Antibody Fv design against Nocardiopsis chorismate mutase

The target, chorismate mutase from Nocardiopsis: MNPVLRAVRGGTGVAGDTREAIAAATLAMVRGVLDRNGLSPADVACLWFTVTPDLTADVPPLVLREHRLLDDVPALCAAEPVWDGAPRRTVRVMALARVEPGHEVRHVYLDGATRDRP

The starting Fv, numbered sequentially along each chain: VH: QVQLQQSGPGLVKPSQTLSLTCGISGDSVTSSGSYWNWLRQSPSRGLEWLGRTFYVEQWFNDYAVSMKSRITINPDTSRNQFSLQLNSVTPEDTAVYYCARIHHERGEGTDTETIVWGRGTLVTVSS VL: QSVLTQPPSASGTPGQRVTISCSGSSSNIGKSDVNWYQQVPGKPPKLLIYYDKNRASGVSDRFSGSKSGTSASLAISGLQSEDEADYYCEAFDSRIGDFVFGGGTKLTVL

The predicted pose of the binder on its target:
């Protein structure tokens, strides 16, 4: 059977606006997407990130390159919209990945990181 | 001045677990930008990267796809070392095993990379 | 059979220039950076070149790396007897999902 393309989403809160906090959050989220869906790096076709405007110390695609995680996968990063209900200090990802037909996609939302952060 | 000191048994029986340790002097196992790697080299398979551990506010591991089901790499901050465990070994796992510190620094224009290697440990898997 | 193909041997005389090739594919060298390593018998490998063409700290400017398409090259100018060693190329392969090494080239200085 030929693999099919499916989108896998992730989101996480970030402890603060520092390179280290953005890196830790990005790595945990992206690894979670791979692990929970049984994906290898070869299965990922592209990545789309968003960051909230209050995160300025680094960007997720540069984190991936620095840590050699999916660093040959095309990635873009955009700002999240500012609106009345928008969360603070948040990183999100949309990964387009090759999966076996019938695979039940498992989206990744890291607990506490998106809801409990100050 | 970073140095790595490998230790562990050189003979392991088939189906058992291979265990090696790499001690670190001149750097910390939690140091920013440092990645703690295991590799091996044999005449039949050549050089192979096995995996790494590194610290960015938490520990992360990366393992070679071929090894992922059998390998564990653990840091030990109190002893400033990191270890390799490879389960269910066969004679095909006979090789010289190396630990290595790969250090990346983000620079203006060009990032830099340096590597420090352990001396290597020959591990023979035989009955 | 290595994913990256290197000639098994190369030779030159002192002062000459020698090149060592590394042939790959669009899934490795064509998309990923190439590293080069020198290994003197009985010692661990030593990083010579990273990111295709950057010399590692302490490596002579006699060593240079280049890449074109799916092939990479290590050049050694002003060949010296201490350059006699094995040389390996390395890249990440996106199809396999692992770092892959060439089979190595044994350089003899005549």
């Amino acid at each position: 059977m030929n693999p099919v393309l499916r989108a896998v989403r992730g989101g996480t809160g970030v402890a603060g606006d520092t390179r280290e906090a953005i890196a830790a959050a990005t790595l945990a989220m992206v690894r979670g997407v791979l692990d929970r869906n049984g994906l290898s790096p070869a299965d990922v076709a592209c990545l789309w990130f968003t960051v909230t405007p209050d995160l300025t110390a680094d960007v997720p695609p540069l984190v991936l390159r620095e840590h050699r995680l999916l660093d040959d996968v095309p990635a873009l990063c955009a700002a999240e919209p500012v609106w009345d209900g928008a969360p603070r200090r948040t990183v999100r990802v949309m990964a387009l990945a090759r999966v076996e037909p019938g695979h039940e996609v498992r989206h990744v939302y890291l607990d506490g990181a998106t809801r409990d952060r100050p | 001045q970073v140095q790595l000191q490998q230790s562990g048994p050189g003979l392991v029986k088939p189906s058992q677990t291979l265990s090696l340790t790499c001690g670190i002097s001149g750097d910390s196992v939690t140091s920013s930008g440092s990645y703690w790697n295991w590799l091996r080299q044999s005449p039949s398979r050549g050089l192979e990267w096995l995996g790494r551990t590194f610290y960015v506010e938490q520990w992360f591991n990366d393992y070679a796809v071929s090894m992922k089901s059998r390998i564990t790499i653990n840091p030990d901050t109190s002893r400033n070392q990191f270890s390799l465990q490879l389960n269910s070994v066969t004679p095909e796992d006979t090789a010289v095993y190396y630990c290595a510190r790969i250090h990346h620094e983000r620079g203006e224009g060009t990032d830099t990379e340096t590597i420090v290697w352990g001396r290597g440990t020959l591990v023979t898997v035989s009955s | 059979q290595s994913v990256l193909t290197q000639p098994p041997s190369a030779s030159g005389t002192p002062g000459q220039r020698v090149t060592i090739s590394c042939s790959g594919s669009s899934s490795n060298i064509g998309k990923s950076d190439v590293n080069w390593y020198q290994q003197v018998p009985g010692k661990p490998p030593k990083l010579l070149i990273y990111y295709d063409k950057n010399r590692a700290s302490g490596v002579s400017d006699r060593f240079s790396g280049s890449k074109s398409g799916t092939s990479a090259s290590l050049a050694i100018s002003g060949l010296q007897s201490e350059d006699e060693a094995d040389y390996y190329c390395e890249a990440f392969d996106s199809r396999i999902g692992d770092f892959v090494f060439g089979g190595g080239t044994k350089l003899t200085v005549l």

All structures and binding outcomes here are computer predictions, not measurements.

The first trial is heavy-chain Glu57Leu, in CDR-H2, where the glutamate rests against target Glu20. Predicted binding is much stronger, and this becomes the running best. Leucine keeps that contact and reaches target Ala21 and Ala24, although heavy-chain Asp111 loses its salt bridge to target Arg65. A nonpolar side chain probably suits this alanine-rich helix, and it removes a negative charge from beside another.

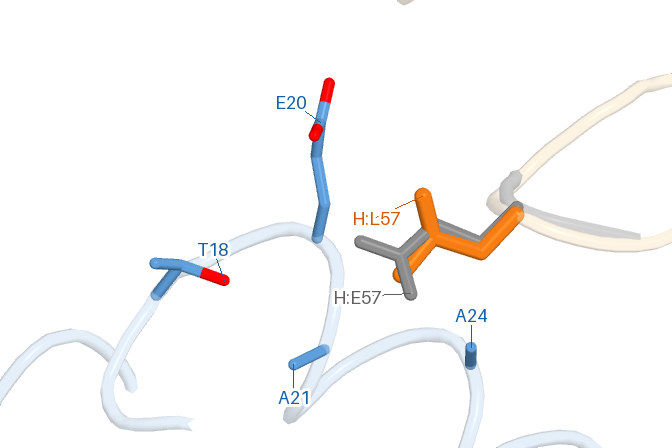
Heavy-chain Glu57Leu near target Glu20, Ala21 and Ala24, with the old side chain gray, the new one orange and the target blue. Dashes in these pictures mark polar contacts in a single prediction; the text counts only contacts that most of the models share.

Trial 2 combines heavy-chain Arg52Tyr/Val56Arg with light-chain Phe99Tyr. Arg52 hydrogen-bonds to the backbone of target His67, Val56 lies against target Glu20, Ala23 and Ala24, and Phe99 grazes target Arg68. The modelled interface deteriorates sharply. The antibody cannot be placed reliably, so new contacts are unknown. Losing the hydrogen bond or crowding the helix with arginine could each be responsible.

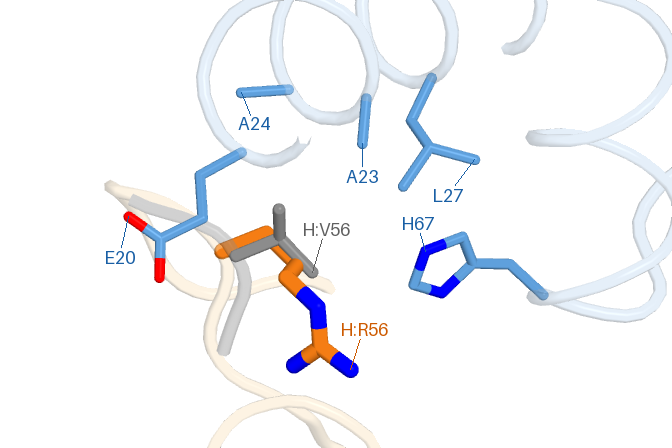
Heavy-chain Val56Arg overlaid on the earlier pose, near target Glu20, Ala23, Ala24, Leu27 and His67.

Trial 3 makes heavy-chain Tyr35Ile/Asp111Glu and light-chain Asp33Ser/Asp98Ala. Tyr35, in CDR-H1, hydrogen-bonds to target His67 and the Glu66 backbone, while the aspartates make no lasting target contact. The variant is predicted to bind more tightly, and all four replacements carry forward. Ile35 still touches His67, without the hydrogen bonds, and the longer Glu111 forms a salt bridge to target Arg65. Light-chain Ser33 hydrogen-bonds to target Arg68 and Asp71, and Ala98 stays uninvolved. Light-chain Lys67 and Glu90 also gain salt bridges to target Asp72 and Arg68, respectively. Closer engagement of this charged loop may explain the gain, but no single replacement can be credited.

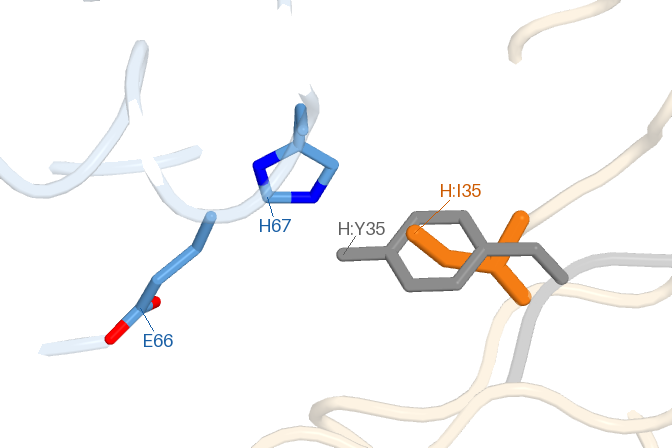
Heavy-chain Tyr35Ile beside target Glu66 and His67.

Trial 4 is light-chain Phe99Lys, in CDR-L3, where the ring now lies against target Arg68. Predicted binding is weaker. Lysine finds no stable partner, and light-chain Ser33 and Lys67 lose bonds to the target loop, though light-chain Lys31 pairs with target Asp72. Arg68 probably favors a flat ring over a second positive charge.

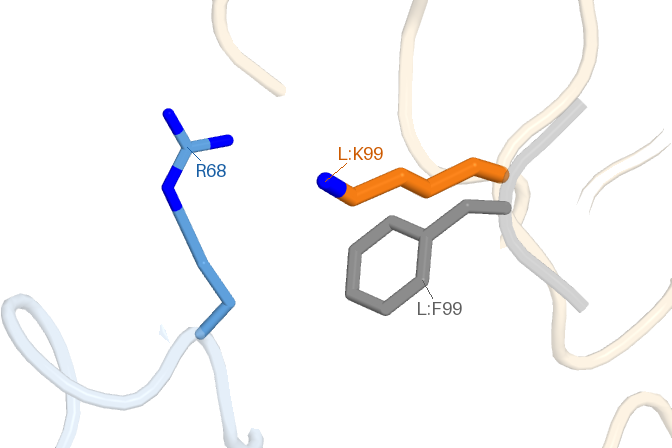
Light-chain Phe99Lys beside target Arg68.

Trial 5 joins heavy-chain Glu113Leu to light-chain Lys31Val/Ser33Glu. Glu113 has no persistent contact, Lys31 skims target Ala42, Val44, Asp71 and Asp72, and Ser33 bonds to target Arg68 and Asp71. This design is expected to be a much weaker binder. Leu113 and Val31 make little or no contact. Glu33 gains a salt bridge to target Arg65 but sits close to Asp71 and Asp72, where repulsion may outweigh it.

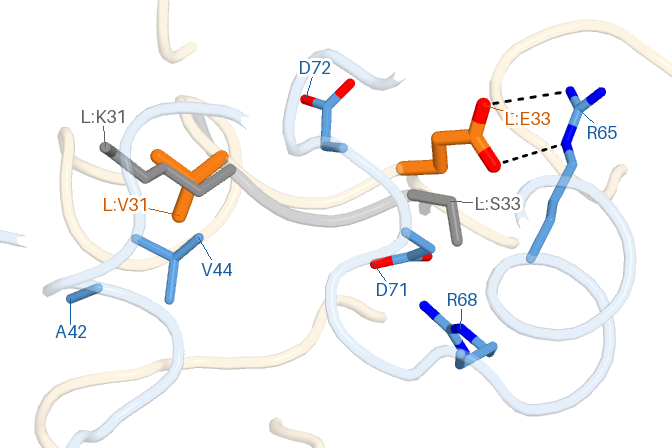
Light-chain Lys31Val/Ser33Glu among target Ala42, Val44, Arg65, Arg68, Asp71 and Asp72.

Trial 6 is light-chain Ser33His/Glu90Thr/Phe99Tyr. All three original residues meet target Arg68, through hydrogen bonds, a salt bridge and ring contact, respectively. Predicted binding is far weaker, and no dependable pose emerges. Disturbing several partners of that arginine at once is a plausible cause.

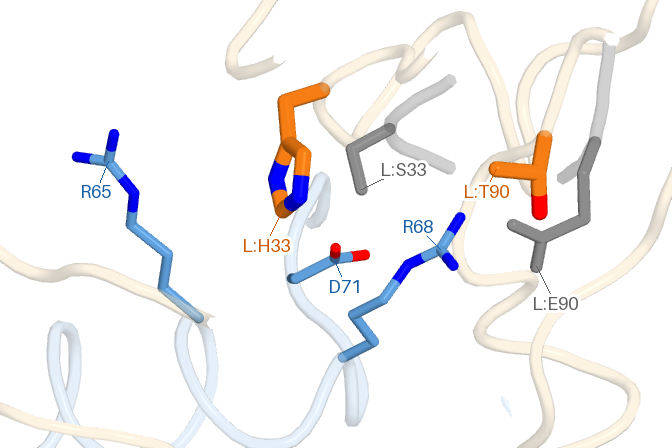
Light-chain Ser33His/Glu90Thr overlaid on the earlier pose, near target Arg65, Arg68 and Asp71.

Trial 7 pairs heavy-chain Phe54Ile/Glu111Asp with light-chain Asn35Ser. Phe54 sits against target Leu27 and His67, Glu111 bridges to target Arg65, and Asn35 brushes target Arg68. The modelled interface deteriorates greatly, leaving the antibody's position uncertain. Isoleucine may not fill the ring's space and aspartate may fall short of Arg65, but these effects cannot be separated.

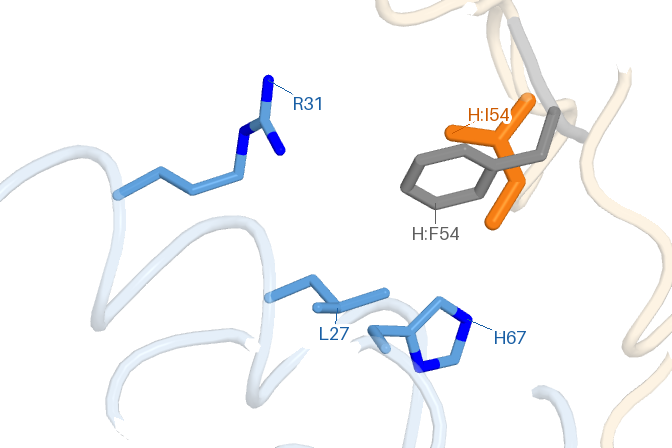
Heavy-chain Phe54Ile overlaid on the earlier pose, near target Leu27, Arg31 and His67.

Trial 8 restores starting residues with heavy-chain Ile35Tyr/Glu111Asp and light-chain Ser33Asp. Ile35 touches target His67, Glu111 pairs with target Arg65, and Ser33 bonds to target Arg68 and Asp71. The variant is predicted to bind more weakly. Tyrosine recovers its hydrogen bonds, but neither aspartate holds a target contact. This suggests that the three positions together matter to the gain in trial 3, which light-chain Ala98 alone does not reproduce.

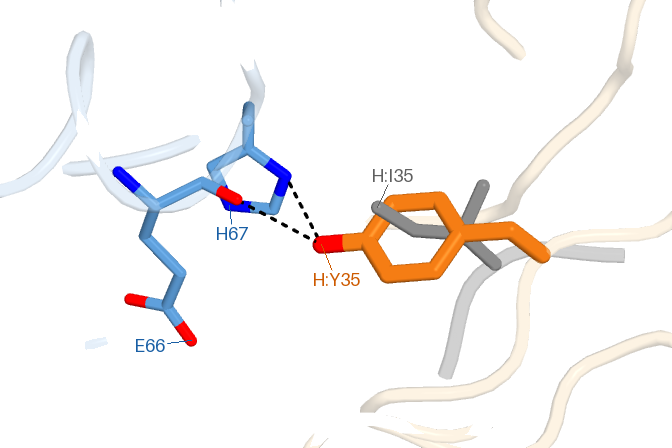
Heavy-chain Ile35Tyr beside target Glu66 and His67.

Trial 9 is heavy-chain Ser32Gly, at a CDR-H1 serine that only lightly meets target Glu20. Predicted binding is weaker. Glycine loses that touch, which seems too little to explain the result; added loop flexibility may contribute.

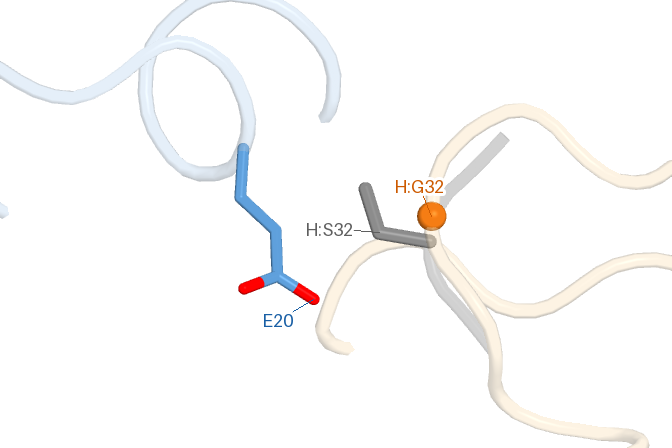
Heavy-chain Ser32Gly beside target Glu20.

Trial 10 makes heavy-chain Ile102Val/His104Phe and light-chain Lys31Gly/Ser33Asp. Ile102 has no regular target partner, and His104 touches target Glu66 and hydrogen-bonds to its backbone. Lys31 skirts the target around Asp72, and Ser33 bonds to target Arg68 and Asp71. The modelled interface deteriorates. Phe104 keeps the Glu66 contact without the hydrogen bond, while Val102 and Gly31 add little. Asp33 pairs with target Arg65 but lies near Asp71, and the salt bridges from heavy-chain Glu111 and light-chain Lys67 disappear. An acid at light-chain 33 again looks unsuitable, though it is not tested alone.

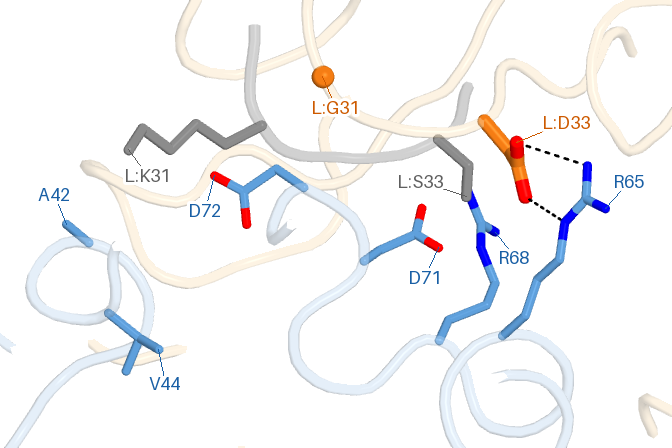
Light-chain Lys31Gly/Ser33Asp among target Ala42, Val44, Arg65, Arg68, Asp71 and Asp72.

Trial 11 is heavy-chain Arg106His, in CDR-H3. The arginine forms salt bridges with target Asp58 and Glu66 and lies along target Arg19 and Leu62. The result is expected to be a weaker binder. Histidine still touches Arg19 and hydrogen-bonds to Glu66, but both salt bridges are gone. It probably lacks the reach and charge to serve both acids.

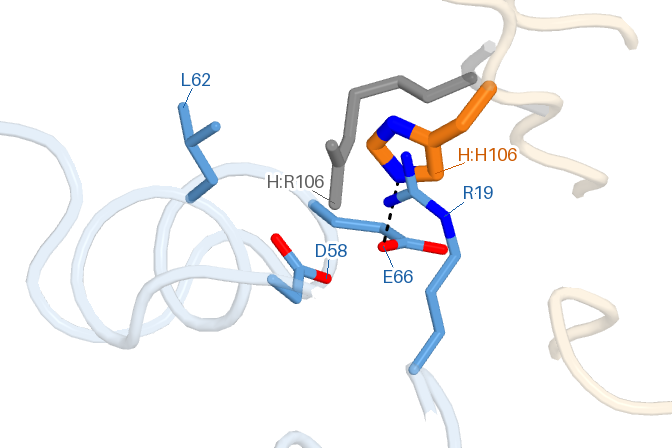
Heavy-chain Arg106His among target Arg19, Asp58, Leu62 and Glu66.

Trial 12 combines heavy-chain Arg52Gln/Phe54Arg with light-chain Ser33Ala. Arg52 and Phe54 both engage target His67, Phe54 also meets target Leu27, and Ser33 bonds to target Arg68 and Asp71. Predicted binding is much weaker, with no trustworthy pose. Putting a charge beside Leu27 and removing the serine hydroxyl are both possible causes.

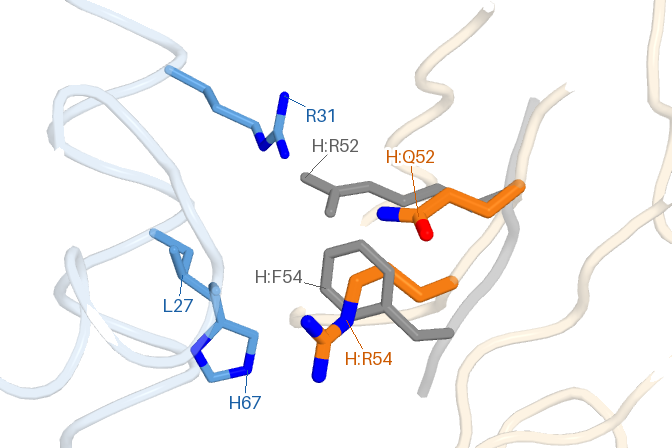
Heavy-chain Arg52Gln/Phe54Arg overlaid on the earlier pose, near target Leu27, Arg31 and His67.

Trial 13 makes heavy-chain Arg52Ser and light-chain Lys31Arg/Ser33Thr/Asn35Ser. Arg52 bonds to the target His67 backbone and Ser33 to target Arg68 and Asp71, while Lys31 and Asn35 make only glancing contact. The variant is predicted to bind far more weakly and has no well-defined placement. Every variant lacking Arg52 fares this way, suggesting that it matters despite the like charge of nearby target Arg31, although it is never replaced alone.

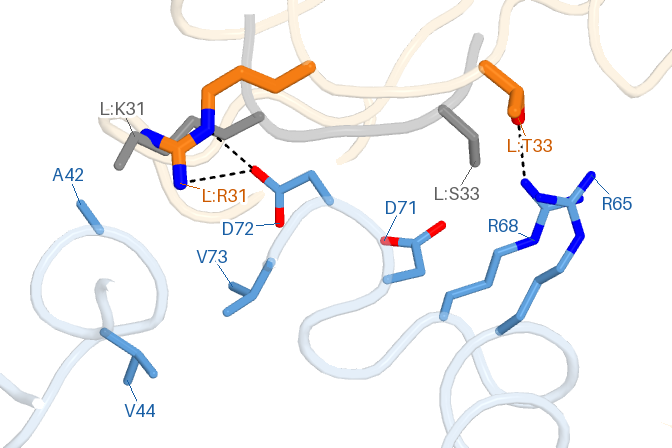
Light-chain Lys31Arg/Ser33Thr overlaid on the earlier pose, near target Ala42, Val44, Arg68, Asp71 and Asp72.

Trial 14 is heavy-chain Gly33Ser/His104Phe/Glu111Phe. Gly33 has no lasting contact, His104 meets target Glu66, and Glu111 bridges to target Arg65. The modelled interface improves, and all three replacements are kept. Heavy-chain Ser33 remains uninvolved, but both rings lie against Glu66, and Phe104 also reaches target His67. Light-chain Tyr51 now hydrogen-bonds to Arg65. Broader packing may repay the lost salt bridge, though Phe104 also appears in trial 10 and cannot be credited alone.

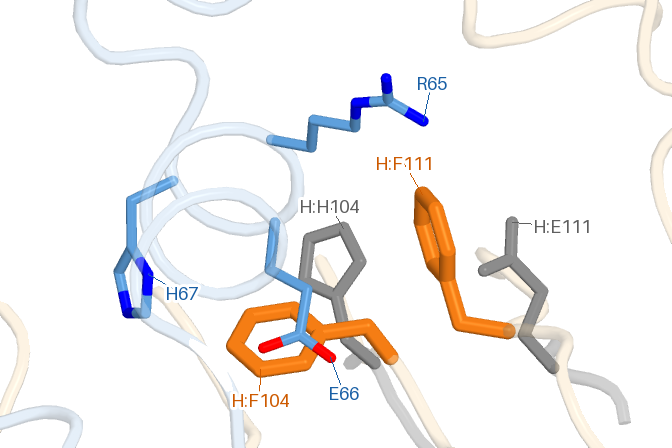
Heavy-chain His104Phe/Glu111Phe beside target Arg65, Glu66 and His67.

The best design overall comes from trial 14, with a confidently modelled interface and much stronger predicted binding than the start: VH: QVQLQQSGPGLVKPSQTLSLTCGISGDSVTSSSSIWNWLRQSPSRGLEWLGRTFYVLQWFNDYAVSMKSRITINPDTSRNQFSLQLNSVTPEDTAVYYCARIHFERGEGTFTETIVWGRGTLVTVSS VL: QSVLTQPPSASGTPGQRVTISCSGSSSNIGKSSVNWYQQVPGKPPKLLIYYDKNRASGVSDRFSGSKSGTSASLAISGLQSEDEADYYCEAFDSRIGAFVFGGGTKLTVL

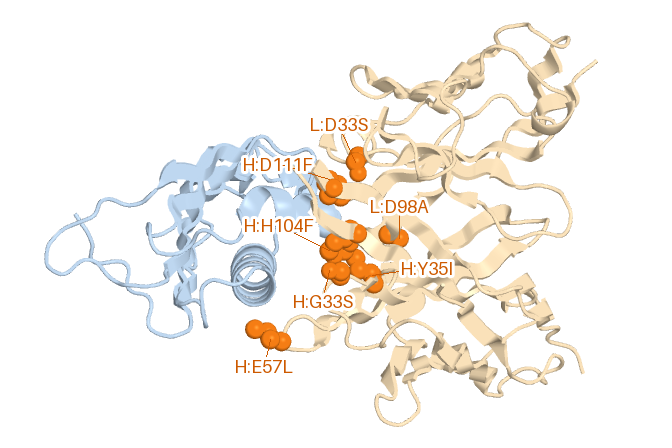
The whole final complex, with the target pale blue, the binder pale orange and side chains that differ from the start as orange spheres.

The predictions favor nonpolar side chains along the target helix from Glu20 to Leu27, supplied by heavy-chain Val56, Leu57 and Phe60. Around target Glu66 and His67 they favor heavy-chain Ile35, Phe54, Phe104 and Phe111, with Arg52 bonding to the backbone. Target Asp58 and Glu66 suit the long, positive heavy-chain Arg106, and target Arg31 pairs with heavy-chain Asp62. The target loop from Arg68 to Asp72 suits a small, neutral hydroxyl at light-chain 33, flanked by light-chain Glu90, Phe99 and Lys67.

Single replacements support leucine over glutamate at heavy-chain 57, and argue against histidine at heavy-chain 106, glycine at heavy-chain 32 and lysine at light-chain 99. On the less certain evidence of combined replacements, the predictions also disfavor replacing heavy-chain Arg52 or Phe54, or light-chain Ser33, including with an acid that would sit beside target Asp71.